# Substitutions in a minibinder against AN7484

The target is the uncharacterized protein AN7484 from *Emericella nidulans*.

Target sequence: MAGFASANLLERVPEDEVLPAEFTVKAPPETDIWAKPPSTERFNAPILYKSIPLDTFKRARVAFSANWSQKYDQGGLIIVLNGNSGDRKWVKTGIEFTHDKPHLSTVAKDRWADWSLLPVPSGGTGATLEVVREPDDSLWIYLIQGVQKSPIREVTWVFAEEDVRDAWIGVYAARPSSAGGDLVVNFASLIIEVTDSTTK

Starting binder sequence: GKRRKAYMLEYYDEEGNLMTIYLEFVFEGGKVYLTLKVFDLNDEAPNFFRPIKEIEAELTEEQFEEFMKKVYELAEEGLFKLDVIYQSKD

Predicted complex (target, then binder):
């Protein structure tokens, strides 16, 4: 099983590739994960991830919070499908600061980014989100509020994609604004659950 | 590098909150150093992403084995879900 790796991270990755129970990701200004072809392609935001075979994925869950203060400040869970041709598809889900308040945010990008939002139900600056491969091979995203597991998005295509060299499952943070210094997103209790289907 | 093992236990408390217990063991010099952190993931609480309890302990390897044997037994009894987070290669 691979340890954690990073993309676009300016700070040191933990030496053991093992994340502690609680950790932070700092996103410098002018970072984002977005796609609006042909004019816009942004993929320069920090990601901490495990690389796995896509077909082993079961679920991921994380608790997180930040002092969101600049437009489009964001953080949460991300799944990246890396194609053999170098093409990427991804789903990010977390909180994004827009319209002067934090929102639960999901963006699914097959070719173009497709964005949905709702205000954070707790009224606070954090959430616990879980992404799950369901038996019909769809991706479902849930807000966890105790035993209540509220669906916020389905993405139907993730596990149907055949051109996947590897999948990144992990966390991200981004600050698209040019102002404000680094955004610090606090993460805790990250789990990435996979099947043990490839042992020899 | 030091040999490490990390686990997460998941359960719901009496009030229905998702609770997680993070266990990290660092093996060094014939000793095992445990870090244990408990989280109550109720997002109505202001600091839900920080542990509500932390324990650090030094164990012998025998104590580690006995501890984990009990953890697996309790998981098989359904008292919590056990997730393996990390294990160094031996």
């Amino acid at each position: 099983m691979a340890g954690f790796a990073s993309a676009n991270l300016l700070e040191r990755v933990p030496e053991d590739e093992v994340l502690p129970a609680e950790f932070t990701v700092k996103a410098p200004p002018e970072t984002d994960i977005w796609a609006k072809p042909p004019s816009t392609e942004r993929f320069n935001a920090p990601i901490l991830y495990k690389s796995i075979p896509l077909d082993t994925f079961k679920r991921a869950r994380v608790a997180f919070s930040a002092n969101w203060s600049q437009k489009y400040d964001q953080g949460g869970l991300i799944i990246v499908l890396n194609g053999n041709s170098g093409d990427r598809k991804w789903v990010k889900t977390g909180i994004e600061f827009t319209h002067d308040k934090p929102h639960l945010s999901t963006v699914a990008k097959d070719r173009w980014a497709d964005w949905s939002l709702l205000p954070v139900p707790s009224g606070g600056t954090g959430a616990t989100l879980e992404v799950v491969r369901e038996p019909d091979d769809s991706l479902w995203i849930y807000l966890i509020q105790g035993v209540q597991k509220s669906p916020i998005r389905e993405v139907t295509w993730v596990f149907a994609e055949e051109d996947v060299r590897d999948a990144w499952i992990g966390v991200y943070a981004a600050r698209p604004s040019s102002a404000g210094g680094d955004l610090v997103v606090n993460f805790a209790s990250l789990i990435i659950e996979v099947t043990d289907s490839t042992t020899k | 590098g030091k040999r490490r093992k990390a686990y997460m236990l998941e359960y719901y408390d009496e009030e229905g909150n998702l609770m997680t217990i993070y266990l990290e063991f660092v093996f060094e010099g014939g000793k095992v150093y445990l870090t244990l952190k408990v989280f109550d993931l109720n997002d109505e609480a202001p600091n839900f992403f920080r542990p509500i309890k932390e324990i650090e302990a030094e164990l012998t390897e025998e104590q580690f084995e006995e501890f984990m044997k009990k953890v697996y037994e309790l998981a098989e009894e359904g008292l919590f879900k056990l997730d393996v987070i990390y294990q160094s290669k031996d």

All structures and all effects of sequence changes are inferred from computational predictions, not measured.

## Step 1: G16Q, N17H and D83V

Together, G16Q, N17H and D83V leave predicted binding about the same. In binder strand 5, Val83 still touches target Ile191, but gives up the aspartate's salt bridge to target Arg59 while escaping the like charge of target Glu193. These effects may cancel. In strand 2, Gln16 adds packing on target Val147, and His17 remains peripheral. The starting design stays the running best.

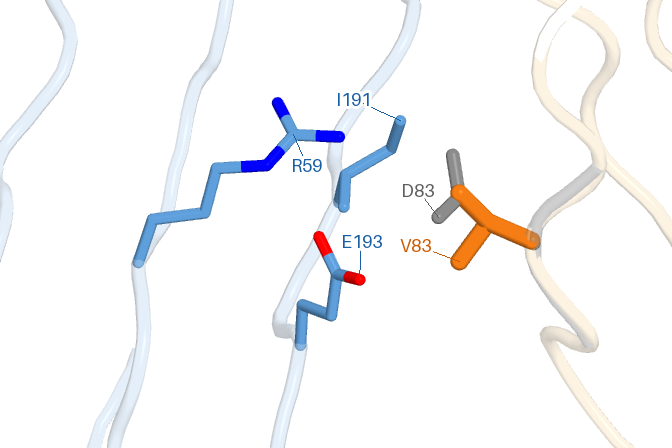
D83V, with the old side chain gray, the new one orange, and target Arg59, Ile191 and Glu193 blue. Here and below, any dashes link polar atoms that lie close in one sampled model; some don't hold up in repeat predictions, and the text doesn't count them.

## Step 2: D43P

D43P makes no appreciable difference to the prediction. The binder's loop residue Asp43 only grazes the target, whereas proline rests against target Ala127. That small contact apparently adds little here, and the substitution is not kept.

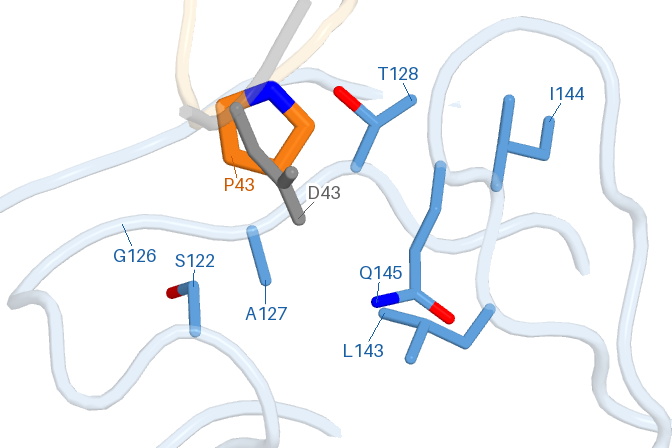
D43P beside target Gly126, Ala127 and Thr128.

## Step 3: L18I and D43H

Pairing L18I with D43H causes a large predicted loss. Binder Leu18, in strand 2, originally lies against target Arg61, while Asp43 hardly engages. Isoleucine branches closer to the backbone and might fit poorly, but the variant cannot be placed reliably on the target, so contacts cannot explain the loss.

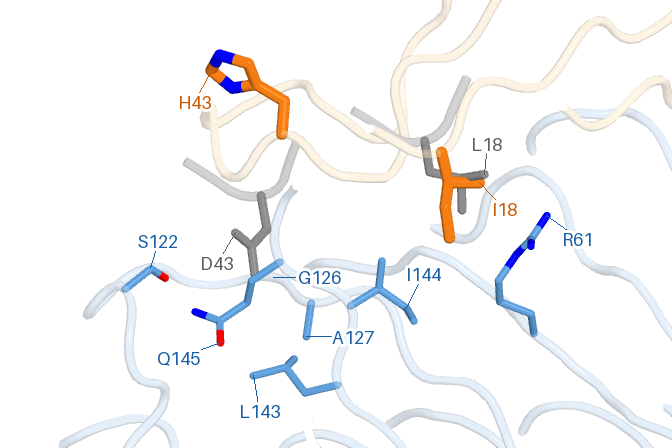
L18I and D43H with target residues including Arg61, Ala127 and Ile144.

## Step 4: D43T and P51K

D43T with P51K probably gives a predicted loss. Both new loop residues find partners: Thr43 meets target Gln145, and Lys51 replaces proline's packing on target Glu22 with a salt bridge. However, binder Tyr22 loses its hydrogen bond to the backbone of target Leu19, and binder Phe49 leaves target Ser65. An exposed charge pair may not repay such disturbances.

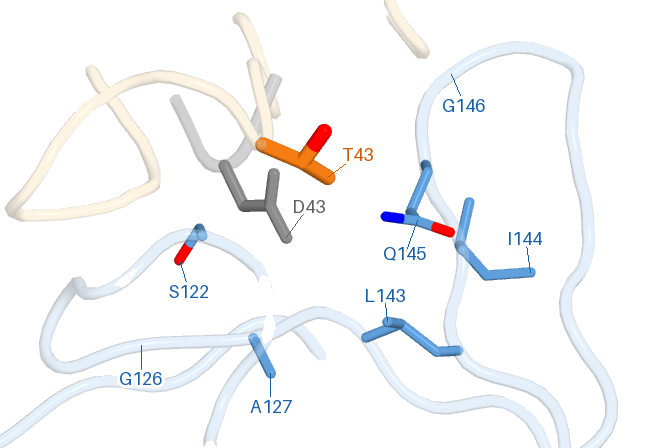
D43T near target Ala127, Gln145 and Gly146.

## Step 5: Y22L and F48L

Y22L and F48L produce a large predicted loss. In the running best, binder Tyr22 covers target Pro20 and Ala21 and hydrogen-bonds to Leu19, while binder Phe48 covers target Ala63, Gly126 and Ala127. Leucine offers neither a broad ring nor a hydroxyl, which plausibly matters. With no dependable model of the new complex, neither substitution can be singled out.

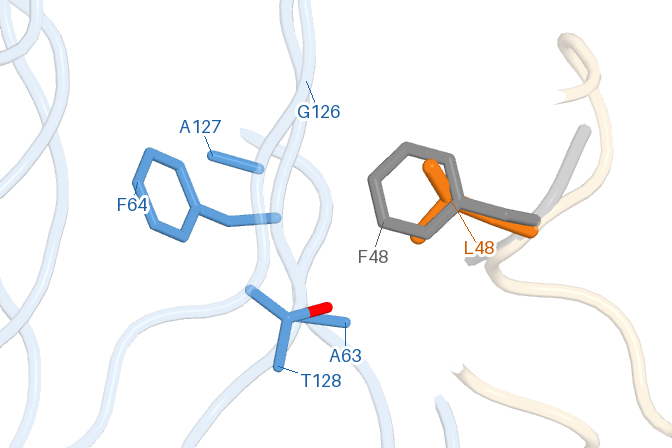
F48L beside target Ala63, Gly126 and Ala127.

## Step 6: F39Y, F49L and D83V

Combining F39Y, F49L and D83V yields a predicted gain. In binder strand 3, Tyr39 preserves the ring's contacts with target Ala21 and Ala188 and adds packing and a hydrogen bond to Glu22. In the loop, Leu49 retains target Ser65 and Asn186 and also reaches Ala63, Phe64 and Ala188, suggesting that a smaller, branched side chain settles in more closely.

Binder Val83 again sheds both an attraction and a repulsion. It brought no evident benefit in step 1, which hints at the other two substitutions without isolating either. All three enter the running best.

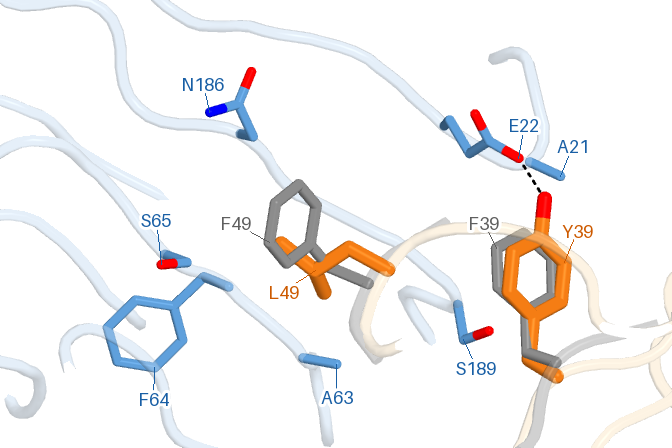
F49L and F39Y with target Ala21, Glu22, Ala63, Phe64, Ser65 and Asn186.

## Step 7: M8T, D43Q and E44Q

With M8T, D43Q and E44Q, predicted binding holds level. In binder strand 1, the shorter Thr8 keeps target Ile191 but loses Ser189, and the two glutamines let go of target Ala127 and Ser122. Nearby contacts may compensate, including a new hydrogen bond from binder Asn42 to the backbone of target Gly146. The running best is unchanged.

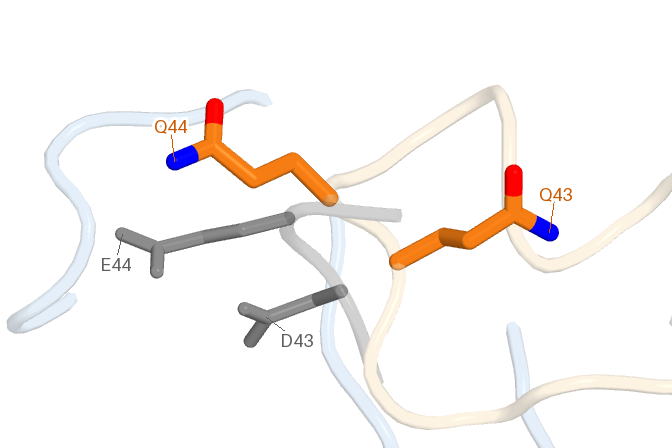
D43Q and E44Q, with the old binder laid onto the new pose and no target residue close enough to draw.

## Step 8: F48S

F48S alone brings a predicted loss. The binder's phenylalanine spans target Ala63, Gly126 and Ala127, whereas serine scarcely reaches Ala63. Such small target residues leave an open surface that probably needs a large nonpolar group to cover it, a reading consistent with step 5.

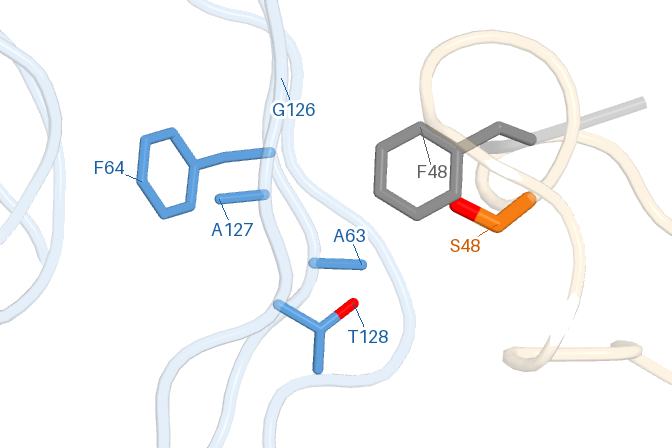
F48S facing target Ala63, Gly126 and Ala127.

## Step 9: M8L, T20V and E44D

The result of M8L, T20V and E44D is a predicted loss. Binder Leu8 maintains methionine's contacts with target Ser189 and Ile191. Val20, in strand 2, resembles threonine in shape but lacks the hydroxyl to bond with target Ser189, and the shorter Asp44 loses target Ser122. The missing hydrogen bond is an uncertain explanation, since it also disappeared in step 7 without a net cost.

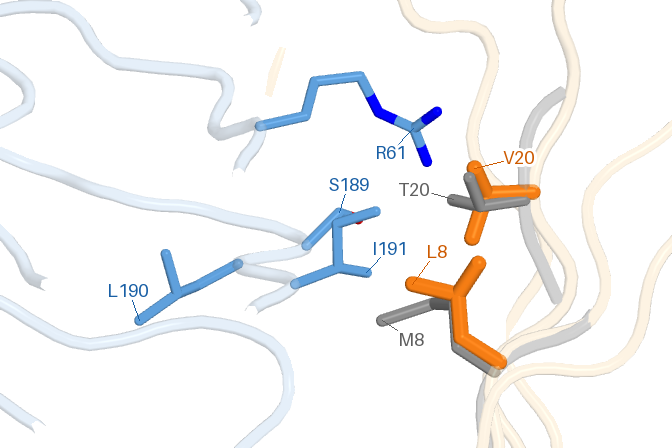
M8L and T20V near target Arg61, Ser189 and Ile191.

## Step 10: R4Y and E24L

R4Y and E24L deliver a predicted gain. Binder Tyr4, in strand 1, takes over arginine's contact with target Val18. In strand 2, Leu24 presses against the same valine, which glutamate only brushed. Surrounding a nonpolar side chain with a ring and a hydrocarbon instead of two charged groups probably buries it more favorably. Both substitutions are carried forward.

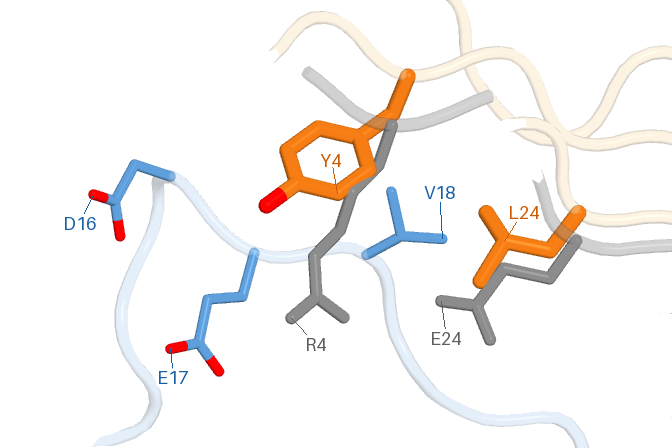
R4Y and E24L with target Asp16, Glu17 and Val18.

## Step 11: M8F, L41E and L79I

M8F, L41E and L79I lead to a predicted loss. The binder's loop residue Leu41 nestles against target Arg61, Thr128 and Ser189. Glutamate keeps the backbone hydrogen bond to Thr128 and adds a bond to Ser189, but forfeits the packing, so this site may prefer a nonpolar group. Binder Phe8 retains methionine's partners, though its bulk could contribute, and Ile79 makes no lasting contact.

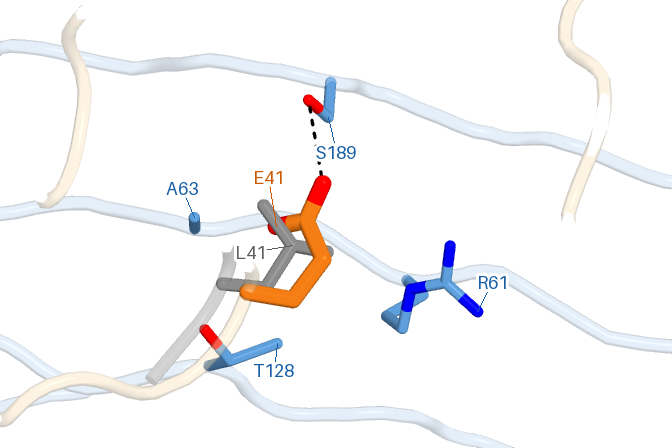
L41E among target Arg61, Ala63, Thr128 and Ser189.

## Step 12: M8R, K81E and I85W

For M8R, K81E and I85W, the predicted loss is large. Binder Arg8 adds a hydrogen bond to the backbone of target Leu190, and Trp85, in strand 5, adds packing on target Phe4, Leu19 and Leu190 through Ile192. Binder Glu81 reverses lysine's relationships, attracting target Arg59 and repelling Glu193.

Meanwhile, binder Tyr22 loses its hold on target Leu19 and Pro20. The bulky newcomers may gain their contacts by displacing more valuable ones.

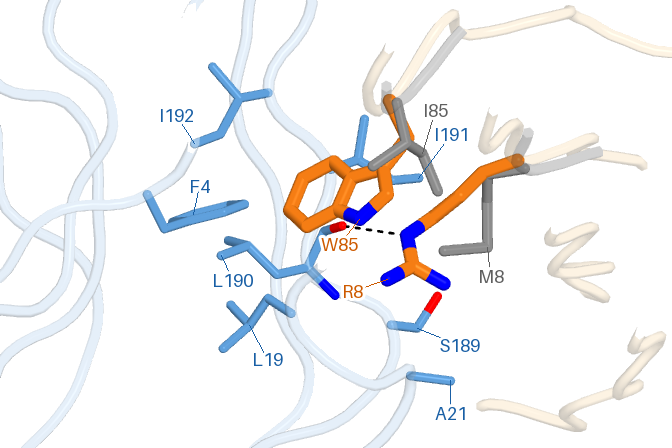
I85W and M8R with target Phe4, Leu19, Leu190 and Ile191.

## Step 13: G16S and L24V

G16S plus L24V incurs a large predicted loss. Binder Ser16 preserves the backbone hydrogen bond with target Val147 and adds packing there, but Val24 falls short of target Val18. Binder Leu41 also loses its contact with target Arg61 and its bond to Thr128. Leucine's reach at position 24 may matter, although replacing the flexible glycine could also shift the binder.

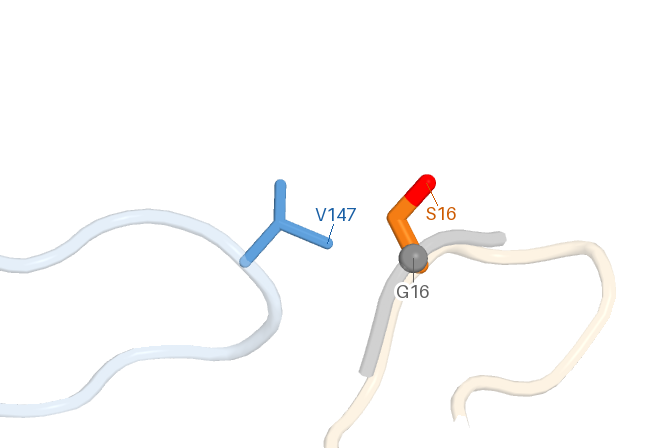
G16S beside target Val147.

## Step 14: M8E, D43P and R50K

M8E, D43P and R50K amount to neither a predicted gain nor a loss. Binder Glu8 still lies on target Ser189 and Ile191 and adds a salt bridge to Arg61, perhaps offset by binder Glu10 now sitting near target Glu130. Binder Pro43 keeps the contact with target Ala127, and Lys50, like arginine, only skims target Glu22. None is retained.

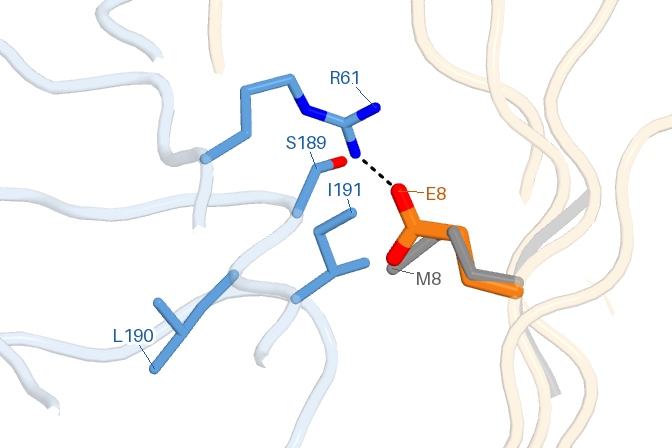
M8E with target Arg61, Ser189 and Ile191.

## Step 15: Y22W

Y22W is roughly neutral in the prediction. The binder's tryptophan covers target Pro20 and Ala21 as tyrosine does, but drops the hydrogen bond to Leu19. This suggests that aromatic packing matters more here than that bond. Tyrosine stays in the running best.

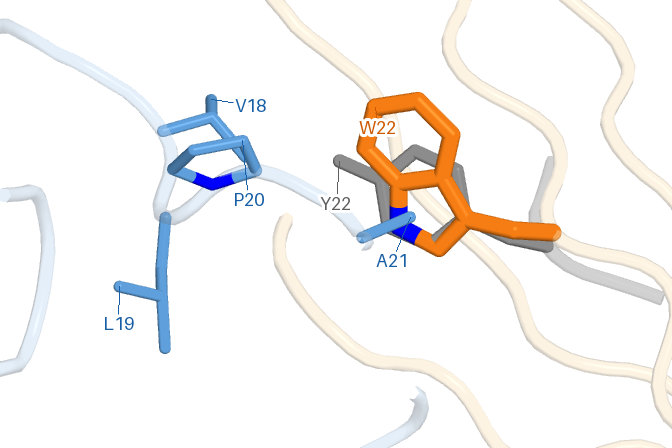
Y22W against target Leu19, Pro20 and Ala21.

## Step 16: G16L, V83I and I85W

Introducing G16L, V83I and I85W gives a predicted loss. Binder Leu16 adds packing on target Val147, while Ile83 keeps target Ile191 but leaves Glu193. Binder Trp85 reaches target Phe4, Leu190 and Ile191, but its backbone bond to Lys50 is gone. Both variants carrying Trp85 fare poorly, so it may be too bulky, though neither tests it alone.

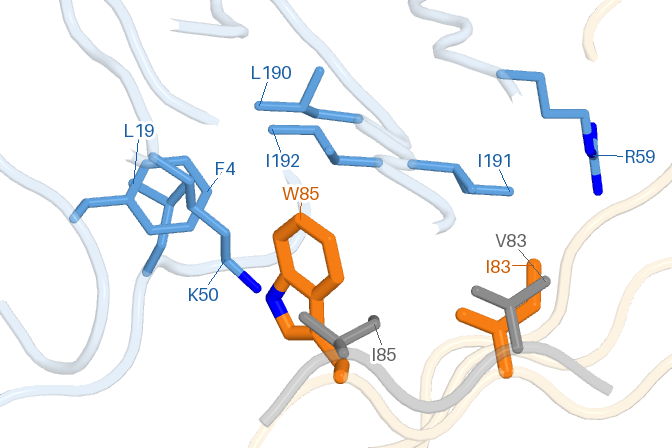
I85W and V83I near target Phe4, Lys50, Leu190 and Ile191.

## Step 17: D43P, V83P and Q87E

D43P, V83P and Q87E cause a slight predicted loss. Binder Pro43 stays on target Ala127, and Glu87 makes only a glancing approach to target Ala2. Binder Pro83 abandons valine's contacts with target Ile191 and Glu193. Proline also lacks the backbone amide hydrogen used in strand pairing, making position 83 the likeliest source.

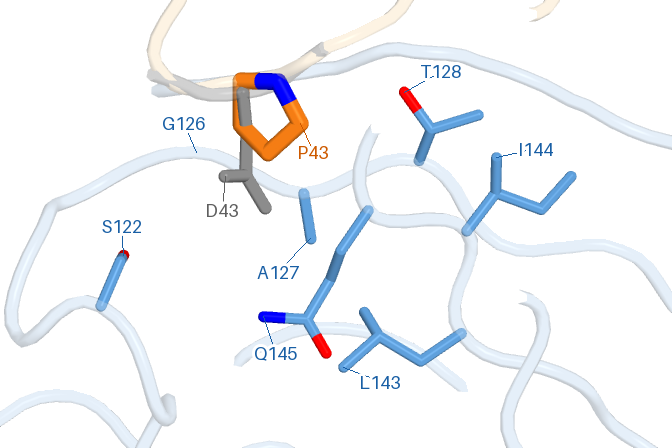
D43P near target Ser122, Ala127 and Gln145.

## Step 18: I85L

After I85L, the prediction is essentially unchanged. Binder position 85 bonds to target Lys50 through its backbone, which leucine supplies just as isoleucine does. That probably explains the tolerance for a similarly sized side chain. The running best keeps isoleucine.

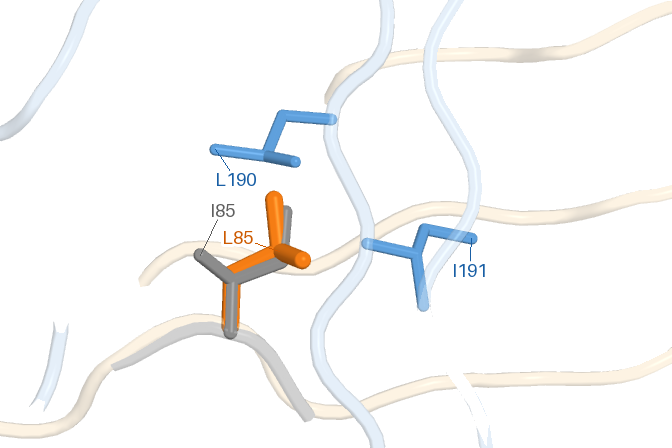
I85L beside target Leu190 and Ile191.

## Step 19: D43P

On its own, D43P now gives a slight predicted gain and joins the running best. Proline touches target Ala127, as aspartate does in this background. Binder Glu10 gains packing on target Arg61, while binder Phe48 loses target Ala127, so the contacts offer no clear explanation. Proline may stiffen the loop helpfully, but its neutral result in step 2 suggests a small effect that depends on the surrounding sequence.

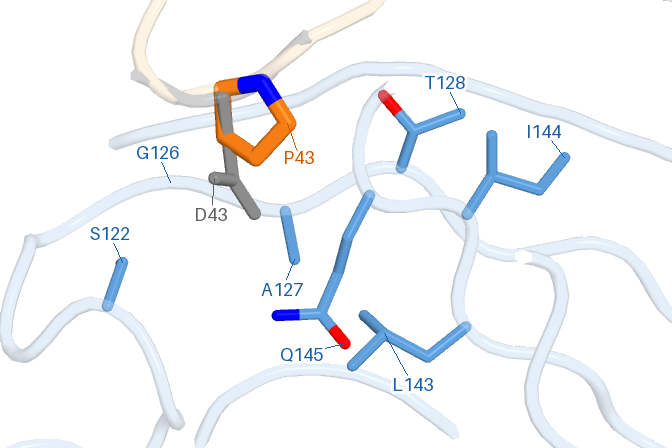
D43P with target Gly126, Ala127, Thr128 and Ile144.

## The design with R4Y, E24L, F39Y, D43P, F49L and D83V

The overall best combines the substitutions of steps 6, 10 and 19. It shows a large predicted gain over the start and has a confidently modelled interface.

Final binder sequence: GKRYKAYMLEYYDEEGNLMTIYLLFVFEGGKVYLTLKVYDLNPEAPNFLRPIKEIEAELTEEQFEEFMKKVYELAEEGLFKLVVIYQSKD

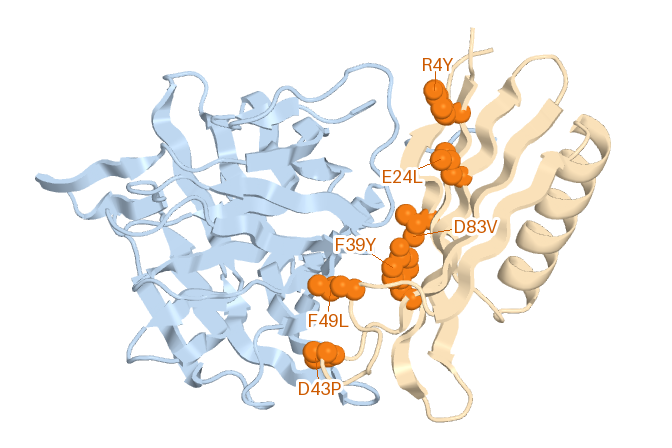
The whole final complex, with the target pale blue, the binder pale orange and the side chains that differ from the start as orange spheres.

## What the target wants from a binder

The predictions favor aromatic rings over the target's small residues: binder Phe48 on target Ala63 and Gly126, tyrosine or tryptophan at binder position 22 on target Pro20 and Ala21, and binder Tyr39 on target Ala21 and Ala188, with a hydrogen bond to Glu22. Further nonpolar packing comes from binder Tyr4 and Leu24 around target Val18, binder Leu49 beside target Phe64, binder Leu18 and Leu41 against target Arg61, and binder Val83 on target Ile191. Several of these preferences rest on substitutions made in groups.

Polar contacts complete the modelled interface. Binder Glu10 pairs with target Arg59 and Arg61, binder Lys37 with target Glu22, and binder Lys81 with target Glu193, while binder Thr20 hydrogen-bonds to target Ser189. Binder position 8 tolerates threonine or glutamate in the combinations tried, and proline is slightly favored at loop position 43 in the final background.

The predictions argue most directly against shrinking binder Phe48 to serine. With less certainty, they disfavor shortening Leu24, removing the ring at 22, or placing isoleucine at 18, a charge at 41, proline at 83 or tryptophan at 85. Added bulk or an extra salt bridge is not expected to help if it disturbs the packing already in place.